# Editing a minibinder against a DinB-like protein

The starting design is an 82-residue minibinder that lays its second and third helices against its target, a DinB-like domain-containing protein from Acidobacteriota. All structures and changes in binding described here are computed predictions, and none has been checked by experiment.

Target sequence: MLIAGVACGLALLPRTAAAQTVPPELGQGWLPEFTLTSRQLLQLAEAMPAEKYGWRPGSGVRSVAEVYMHLALGNFFLLQQAGVPTPESAKLPAETSVTAKADVIHWLKRSLDAVRKGYEGADRQKKVQLFGKETISEGVFLRILLHDNEHMGQSIAYARMNGVVPPWSKAP

Starting binder sequence: MTEEEVRALARRARREYPEPDNLELGQVASNMAAEKLRAERAEARRRAGGSDDDDDLLDDDDIWSFYEVNVAAVAALDEMDK

Co-folded model of the target and the binder:
Amino acid sequence: MLIAGVACGLALLPRTAAAQTVPPELGQGWLPEFTLTSRQLLQLAEAMPAEKYGWRPGSGVRSVAEVYMHLALGNFFLLQQAGVPTPESAKLPAETSVTAKADVIHWLKRSLDAVRKGYEGADRQKKVQLFGKETISEGVFLRILLHDNEHMGQSIAYARMNGVVPPWSKAP
Amino acid sequence: MTEEEVRALARRARREYPEPDNLELGQVASNMAAEKLRAERAEARRRAGGSDDDDDLLDDDDIWSFYEVNVAAVAALDEMDK
């Protein structure tokens, strides 16, 4: 009564539900967490069809384009509050004036890159003001990450309401 | 905040802060707007019998209004320099 060792050996290899792997960035600090958030935001923005960029779940709520522009413009605004001014901060558009998918994603990418470079290059112990209260630059960078994650949750909901599964949820 | 109020904040920022850069003065104006909102809410809490140690909760709309002040203040200062 021999178990067919080769066949049973292969059958006994754990078939992990590989979709449950923890992203390597989790818990590894601000920069890894921001890297994860940035990747997921861009994946969602790319996955949402261009014809859905004007869609909103209801009146008085931001559209897909407006949420991503709100994030992009907020990133430049808060980066300035963190003590890292950018050329973009001098001429930020109205959040509703950029509506085409390619242009919105371009703004989002620029803003996320600027925040990452700002975090890496800034004196994070520099005293700054955030909404009129004294803090250090590191605290403003925390606010940026929290704000990006807040609207990533909103963007996930928007995507699923339009039949778009978040790309990281589709593990092979 | 009205356009007139933003212009007044921008002029106050330029008067009170020696920063030469209109972008920096716009940031100052946005922080002044935040301080004003907090003061108004603190006074409203006091009139309603609330404690001075209540937290000022700023939501996304409040923060976005400070963004809008920043942008409008820079534009106003740039216009004044023409």

On the binder's second helix, Leu23 and Gln27 meet target Gln80, while Asn31, Ala34, Glu35 and Arg38 follow the target loop containing Phe131 and Gly132. Binder Leu58, Ile63 and Phe66 also gather around target Phe131. Along the third helix, binder Asp60 forms a salt bridge with target Arg62, and binder Trp64, Tyr67 and Asn70 cover a patch that includes target Leu73, Phe77 and Leu92.

## 1. What do Arg38Asp and Ile63Tyr do together?

Predicted affinity falls sharply with this pair, and the starting design stays. Binder Arg38 had hydrogen-bonded to the backbone of target Phe131 and leaned on target Lys133, while binder Ile63 touched that same phenylalanine. The variant cannot be placed reliably, so its contacts are unknown. A short aspartate may lose the hydrogen bond, or a bulky tyrosine may crowd the site, but the two effects cannot be separated.

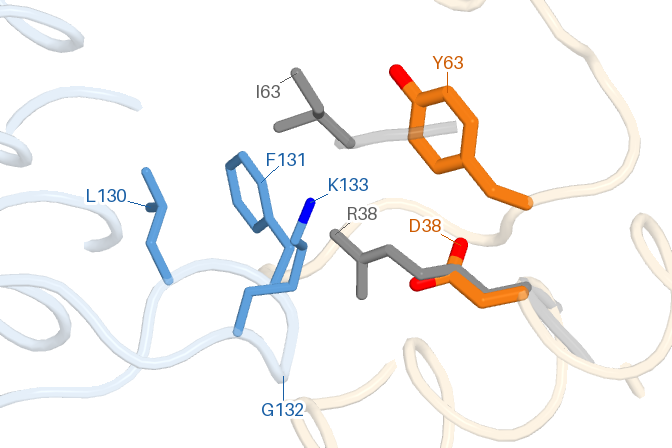
Arg38Asp and Ile63Tyr, overlaid on the earlier pose near target Leu130, Phe131, Gly132 and Lys133, with old side chains gray, new ones orange and target residues blue. Throughout, dashed lines are the polar contacts of just the one model drawn; some don't hold up in repeat predictions, and the text doesn't count them.

## 2. How does the design respond to Gln27Asn with Arg38His?

The predicted effect is positive, and both edits are carried forward. On the second helix, the shorter binder Asn27 keeps the hydrogen bond to the backbone of target Gln80 and turns a simple contact with target Gln81 into a hydrogen bond. Binder His38 preserves the arginine's contacts with target Phe131 and Lys133.

Nearby, binder Asn31 and Glu35 pick up target Gln129, although hydrogen bonds from binder Asn31 to target Phe131 and from binder Asp60 to target His147 disappear. The shorter amide may fit its polar neighbors better, but neither edit can take the credit alone.

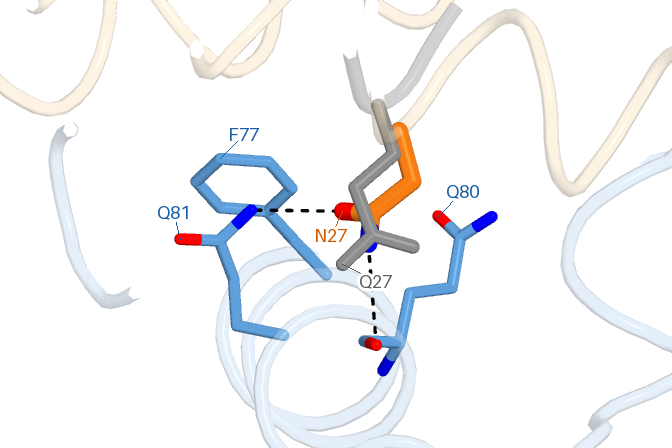
Gln27Asn beside target Phe77, Gln80 and Gln81.

## 3. What happens with Ile63Glu?

This variant is predicted to bind far more weakly than the best design so far and is dropped. Binder Ile63, on the third helix, rests against target Phe131, whereas glutamate yields no dependable binding arrangement. A likely reason is that a carboxylate beside an aromatic ring gives up water without gaining a good polar partner.

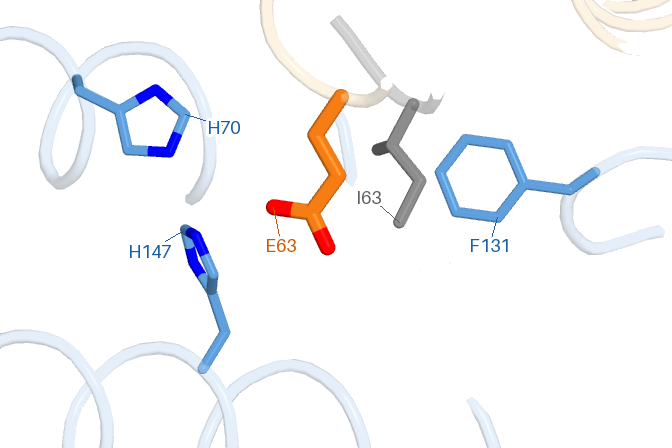
Ile63Glu with target His70, Phe131 and His147.

## 4. What is the effect of Asn27Glu?

The predicted effect is strongly negative, so binder Asn27 stays. Its amide hydrogen-bonds to target Gln81 and the backbone of target Gln80, and with glutamate the binder's placement becomes uncertain. Glutamine and asparagine, which both engage this site, can donate hydrogen bonds from their side chains. Charged glutamate cannot, which may explain the difference.

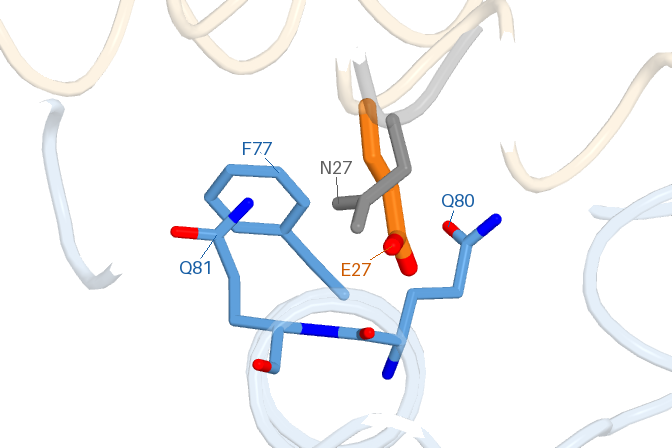
Asn27Glu, superimposed on the earlier pose, with target Phe77, Gln80 and Gln81.

## 5. How does Glu35Lys fare?

Predicted affinity rises, and Lys35 joins the best design so far. Like the glutamate before it, this second-helix lysine hydrogen-bonds to target Gln129 and touches target Gly132. Elsewhere, binder Leu23 gains target Ala90, while binder Asp60 loses its salt bridge to target Arg62 and sits near the like-charged target Glu150. These contacts do not readily explain the gain.

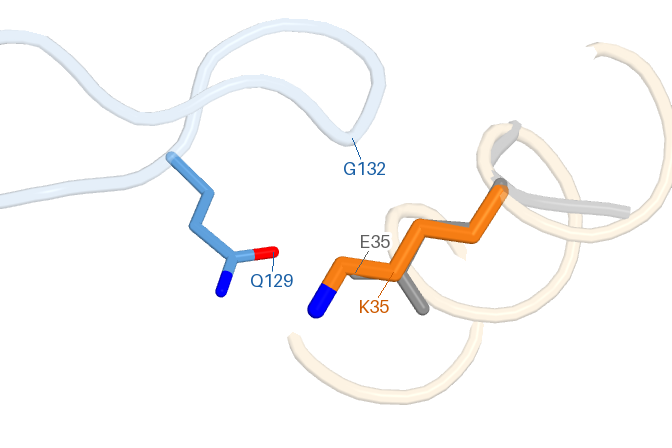
Glu35Lys next to target Gln129 and Gly132.

## 6. What does Asn70Met change?

The variant is predicted to bind more tightly, and Met70 is kept. Just before this edit, binder Asn70 on the third helix hydrogen-bonds to target Gln80. Methionine instead lies against target Phe77 and Ser89, and its flexible, nonpolar chain plausibly suits the aromatic surface better than an amide does.

Binder Ile63 also reaches target Phe77, and binder Asp60 recovers its salt bridge. In exchange, hydrogen bonds from binder Leu23 to target Gln80 and from binder Lys35 to target Gln129 are lost.

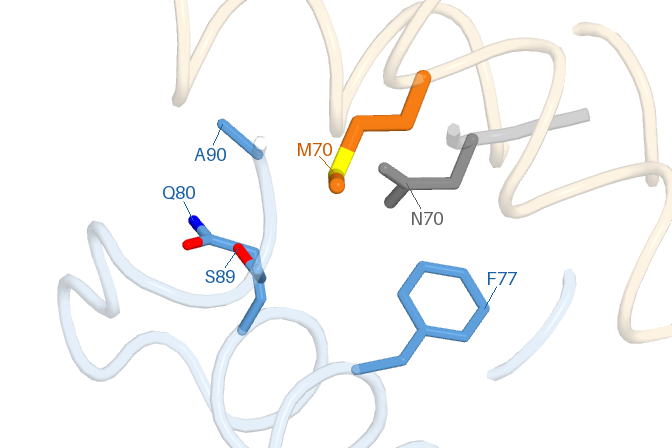
Asn70Met among target Phe77, Gln80, Ser89 and Ala90.

## 7. What does Ile63Glu do with Lys35 and Met70 in the binder?

Predicted affinity again falls steeply, and the edit is set aside. Binder Ile63 now spans target Phe77 and Phe131. With glutamate, the binder sits in a different orientation, and the new residue touches target Ala94 instead. The two aromatic rings appear to be a poor home for a charge, even in an improved design.

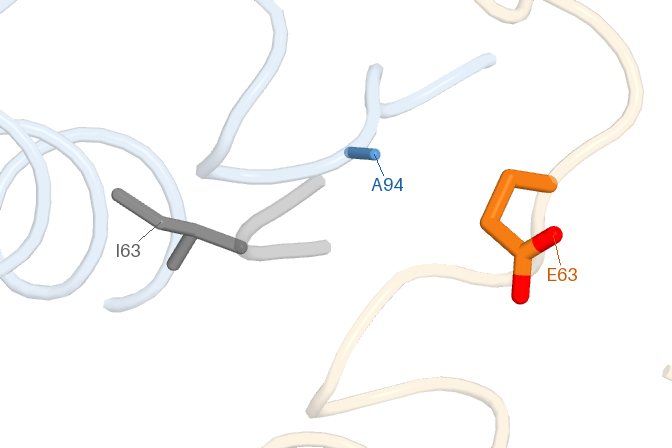
Ile63Glu near target Ala94, with the old binder overlaid on the new pose.

## 8. How does Asp54Glu compare?

Predicted affinity is essentially unchanged, and the binder keeps Asp54. The position lies in the loop between the second and third helices, where neither residue makes lasting contact with the target. Adding a methylene group while keeping the charge probably alters little that the target can sense.

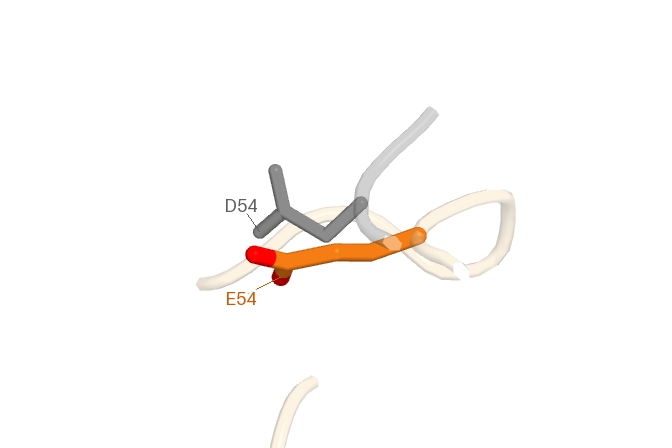
Asp54Glu, with no target residue near enough to draw.

## 9. What comes of Glu24Phe?

The predicted effect is about neutral, so the edit is not adopted. Binder Glu24, on the second helix, only grazes target Gln80 and Pro85, and phenylalanine merely brushes that same glutamine. A large hydrophobic side chain presumably needs a surface to bury itself against before it can contribute.

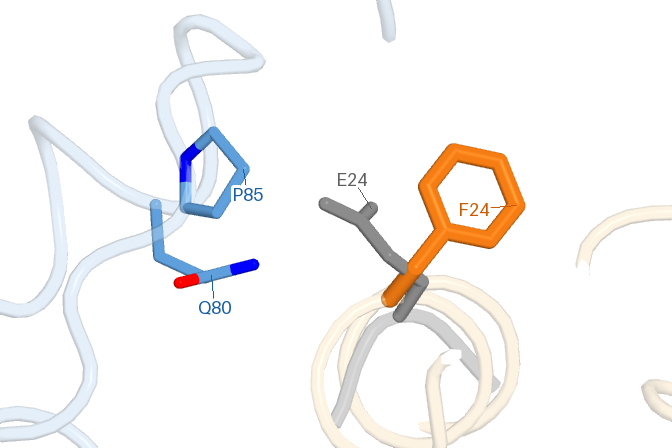
Glu24Phe with target Gln80 and Pro85.

## 10. What follows from Pro20Tyr?

This variant is predicted to bind about as tightly as the best design so far, which retains Pro20. Neither proline nor tyrosine at this binder loop position steadily engages the target. Contacts from binder Leu23 to target Ala90 and from binder Tyr67 to target Ser89 drop away, with no evident net cost.

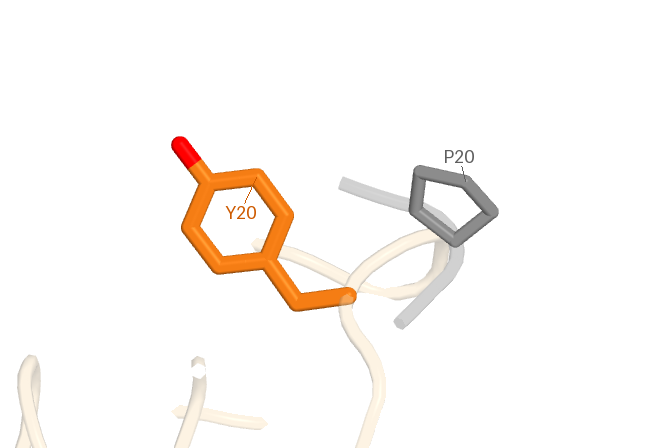
Pro20Tyr, with no target residue within drawing range.

## 11. How does the design respond to Ala48Ser?

Predicted affinity holds roughly steady, and Ala48 remains. This binder residue belongs to the second helix but lies beyond the stretch that meets the target. Neither side chain has a stable partner there, so the added hydroxyl seems to offer the interface nothing.

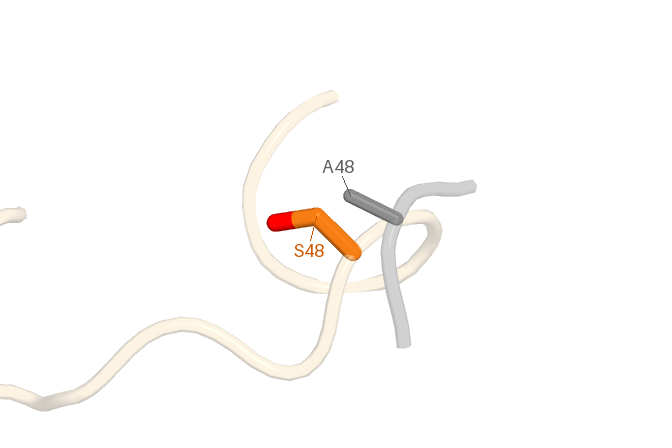
Ala48Ser, with no target residue close enough to show.

## 12. What is the effect of Val71Phe?

The variant is predicted to bind much more weakly and is discarded. Binder Val71, on the third helix, lightly skims target Ser89 and Ala90, whereas phenylalanine presses against target Leu92.

The second helix changes its contacts too. It gains some, including hydrogen bonds to target Gln80 and Gln129, but binder Ser30 loses its bond to target Gln81 and binder Asn31 its bond to the backbone of target Phe131. Making room for the ring may disturb the fit elsewhere, so a new contact need not be a net benefit.

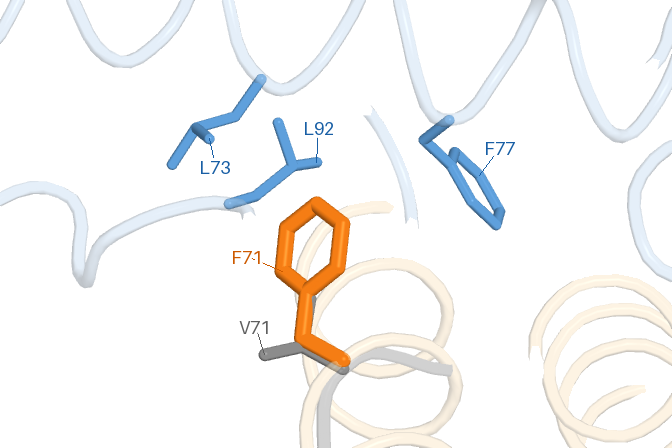
Val71Phe with target Leu73, Phe77 and Leu92, the old binder superimposed on the new pose.

## 13. What happens when Asp54Glu and Ile63Glu are combined?

The pair has a large negative predicted effect, and neither edit is kept. Binder Asp54 had no regular target partner, while binder Ile63 touched target Phe77 and Phe131. No trustworthy complex emerges for the variant. Each edit has been tried alone on this same design, and those results point to Ile63Glu as the cause.

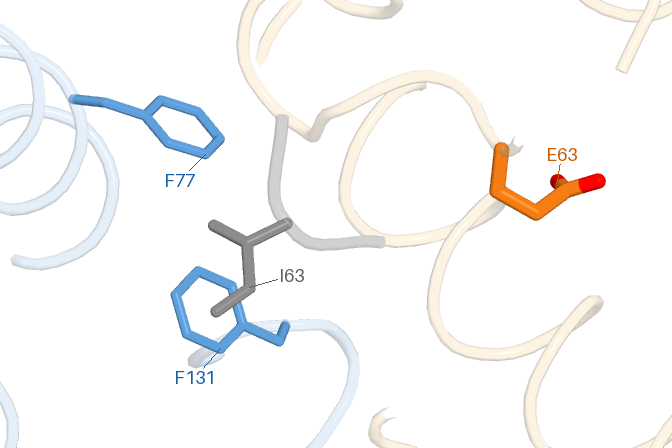
Ile63Glu, with the variant overlaid on the earlier pose beside target Phe77 and Phe131.

## 14. How does Phe66Val fare?

Predicted affinity falls a long way, so Phe66 stays. From the binder's third helix, its ring contacts both target Phe77 and Phe131. With valine, the binder's position on the target is unresolved. Valine is also hydrophobic, but it is probably too short to span the two rings, and its branched shape is less favorable in a helix.

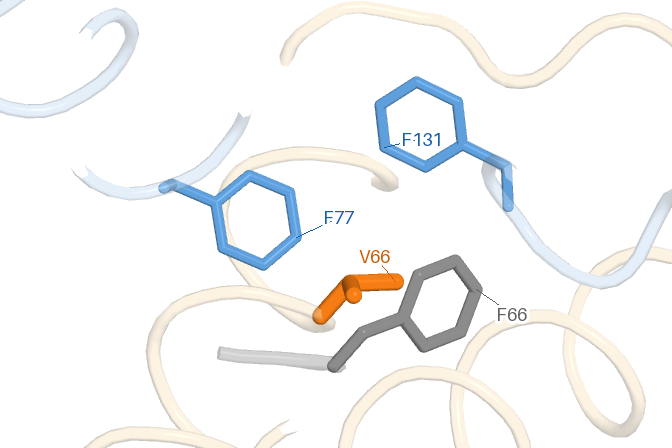
Phe66Val with target Phe77 and Phe131.

## 15. What does Asn31Gln change?

The predicted effect is strongly negative, and Asn31 is retained. This second-helix binder residue hydrogen-bonds to the backbone of target Phe131 and Gly132 and rests against target Gln129. Glutamine keeps the links to target Gly132 and Gln129, but bonds to target Gln81 in place of Phe131.

The binder shifts, and its Asn27 loses the bond to target Gln81 while its Ile63 leaves target Phe77. New contacts with target His70 evidently do not compensate. Since the amide group is the same, the extra length is the likely problem.

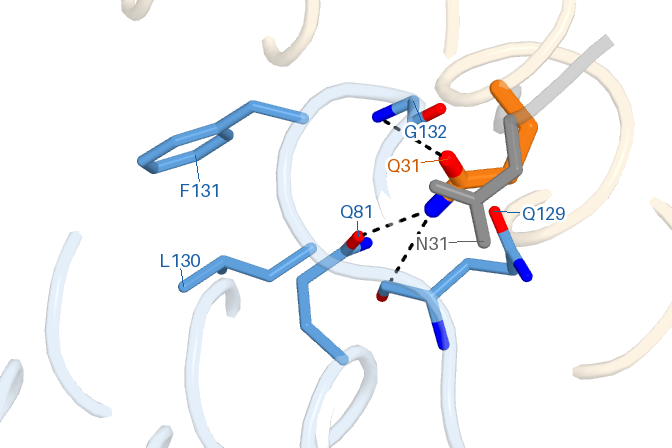
Asn31Gln among target Gln81, Gln129, Leu130, Phe131 and Gly132.

## 16. What comes of Tyr67Leu?

This variant is predicted to bind more weakly and is not carried forward. Binder Tyr67, on the third helix, lies against target Phe77, Ser89 and Leu92 and hydrogen-bonds to the backbone of the latter two. Leucine makes nonpolar contact with target Leu73, Phe77 and Leu92 but has no hydroxyl for those bonds. The remaining packing may be why the loss is not larger.

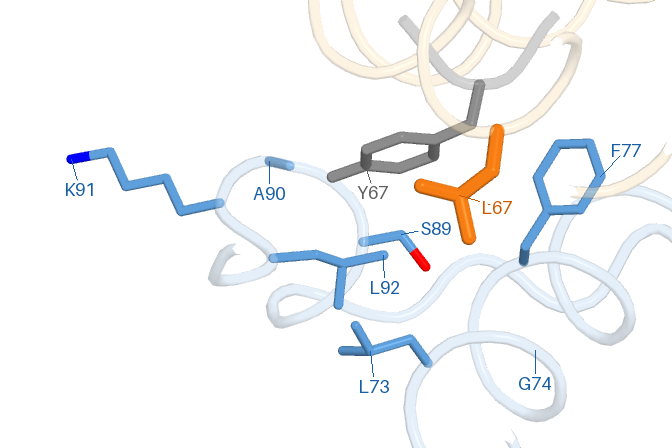
Tyr67Leu with target Leu73, Gly74, Phe77, Ser89, Ala90, Lys91 and Leu92.

## 17. How does Asn31Val compare?

Predicted affinity falls sharply, and the edit is rejected. A valine side chain cannot reproduce the hydrogen bonds from binder Asn31 to the backbone of target Phe131 and Gly132. The modelled binder settles differently, with its Val31 against target Pro57, Tyr158 and Met161. Together with the glutamine variant, this suggests that the position needs both a polar group and a short reach.

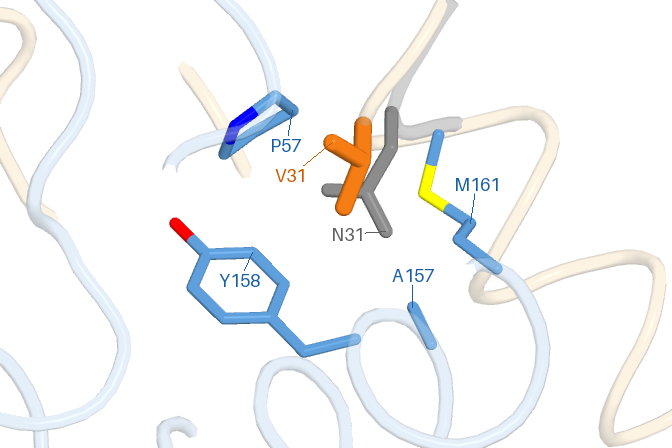
Asn31Val near target Pro57, Ala157, Tyr158 and Met161, with the old binder overlaid on the new pose.

## 18. What happens with Phe66Met?

The variant is predicted to bind far more weakly, and the binder keeps Phe66. Methionine holds on to target Phe77 but loses target Phe131. Binder Ile63 also parts from target Phe77, and binder Tyr67 from target Ser89, although binder Lys35 and Asp60 gain hydrogen bonds. As with valine, hydrophobicity alone seems insufficient, and the broad, flat ring probably matters.

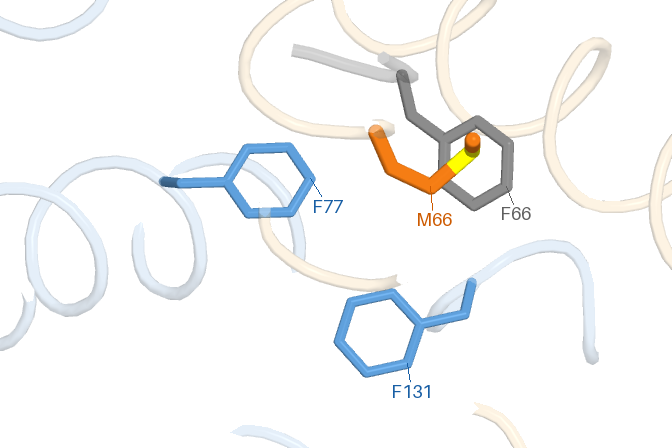
Phe66Met beside target Phe77 and Phe131.

## The best design and what the target wants

The best design overall carries Gln27Asn, Glu35Lys, Arg38His and Asn70Met. It is predicted to bind much more tightly than the starting design, and its interface is modelled with confidence.

Final binder sequence: MTEEEVRALARRARREYPEPDNLELGNVASNMAAKKLHAERAEARRRAGGSDDDDDLLDDDDIWSFYEVMVAAVAALDEMDK

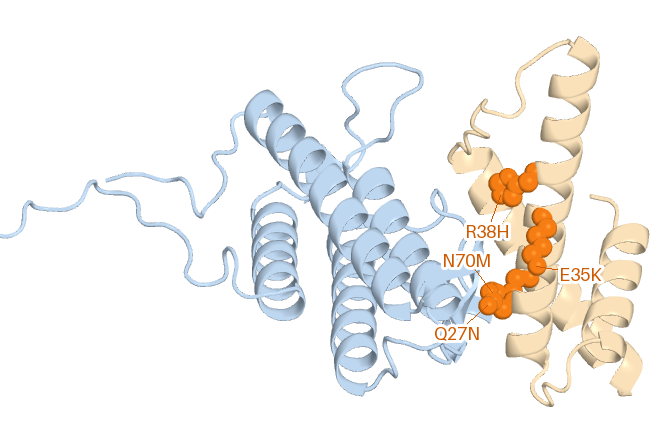
The whole final complex, with the target pale blue, the binder pale orange and side chains that differ from the start as orange spheres.

The predictions favor a closely fitted nonpolar surface around target Phe77 and Phe131. On the binder, that means isoleucine at 63, an aromatic ring at 66 and methionine rather than asparagine at 70, with Ala34 and Leu58 alongside. Binder position 67 prefers tyrosine, which combines packing with hydrogen bonds to the target backbone. Binder Trp64 against target Leu73 and binder Asp60 paired with target Arg62 extend the interface, though neither is tested by an edit.

On the binder's second helix, the predictions favor short amides: Asn31 for the backbone of target Phe131 and Gly132, and Asn27 for target Gln80 and Gln81. The benefit of binder Asn27 is seen only together with His38. Lysine is preferred to glutamate at binder position 35, for reasons that remain unclear.

The binder changes predicted to be worth avoiding are glutamate at 27 or 63, a longer or nonpolar side chain at 31, loss of the ring at 66 or 67, and a bulky ring at 71. The edits at binder positions 20, 24, 48 and 54, which have little or no contact with the target, leave predicted affinity about where it is.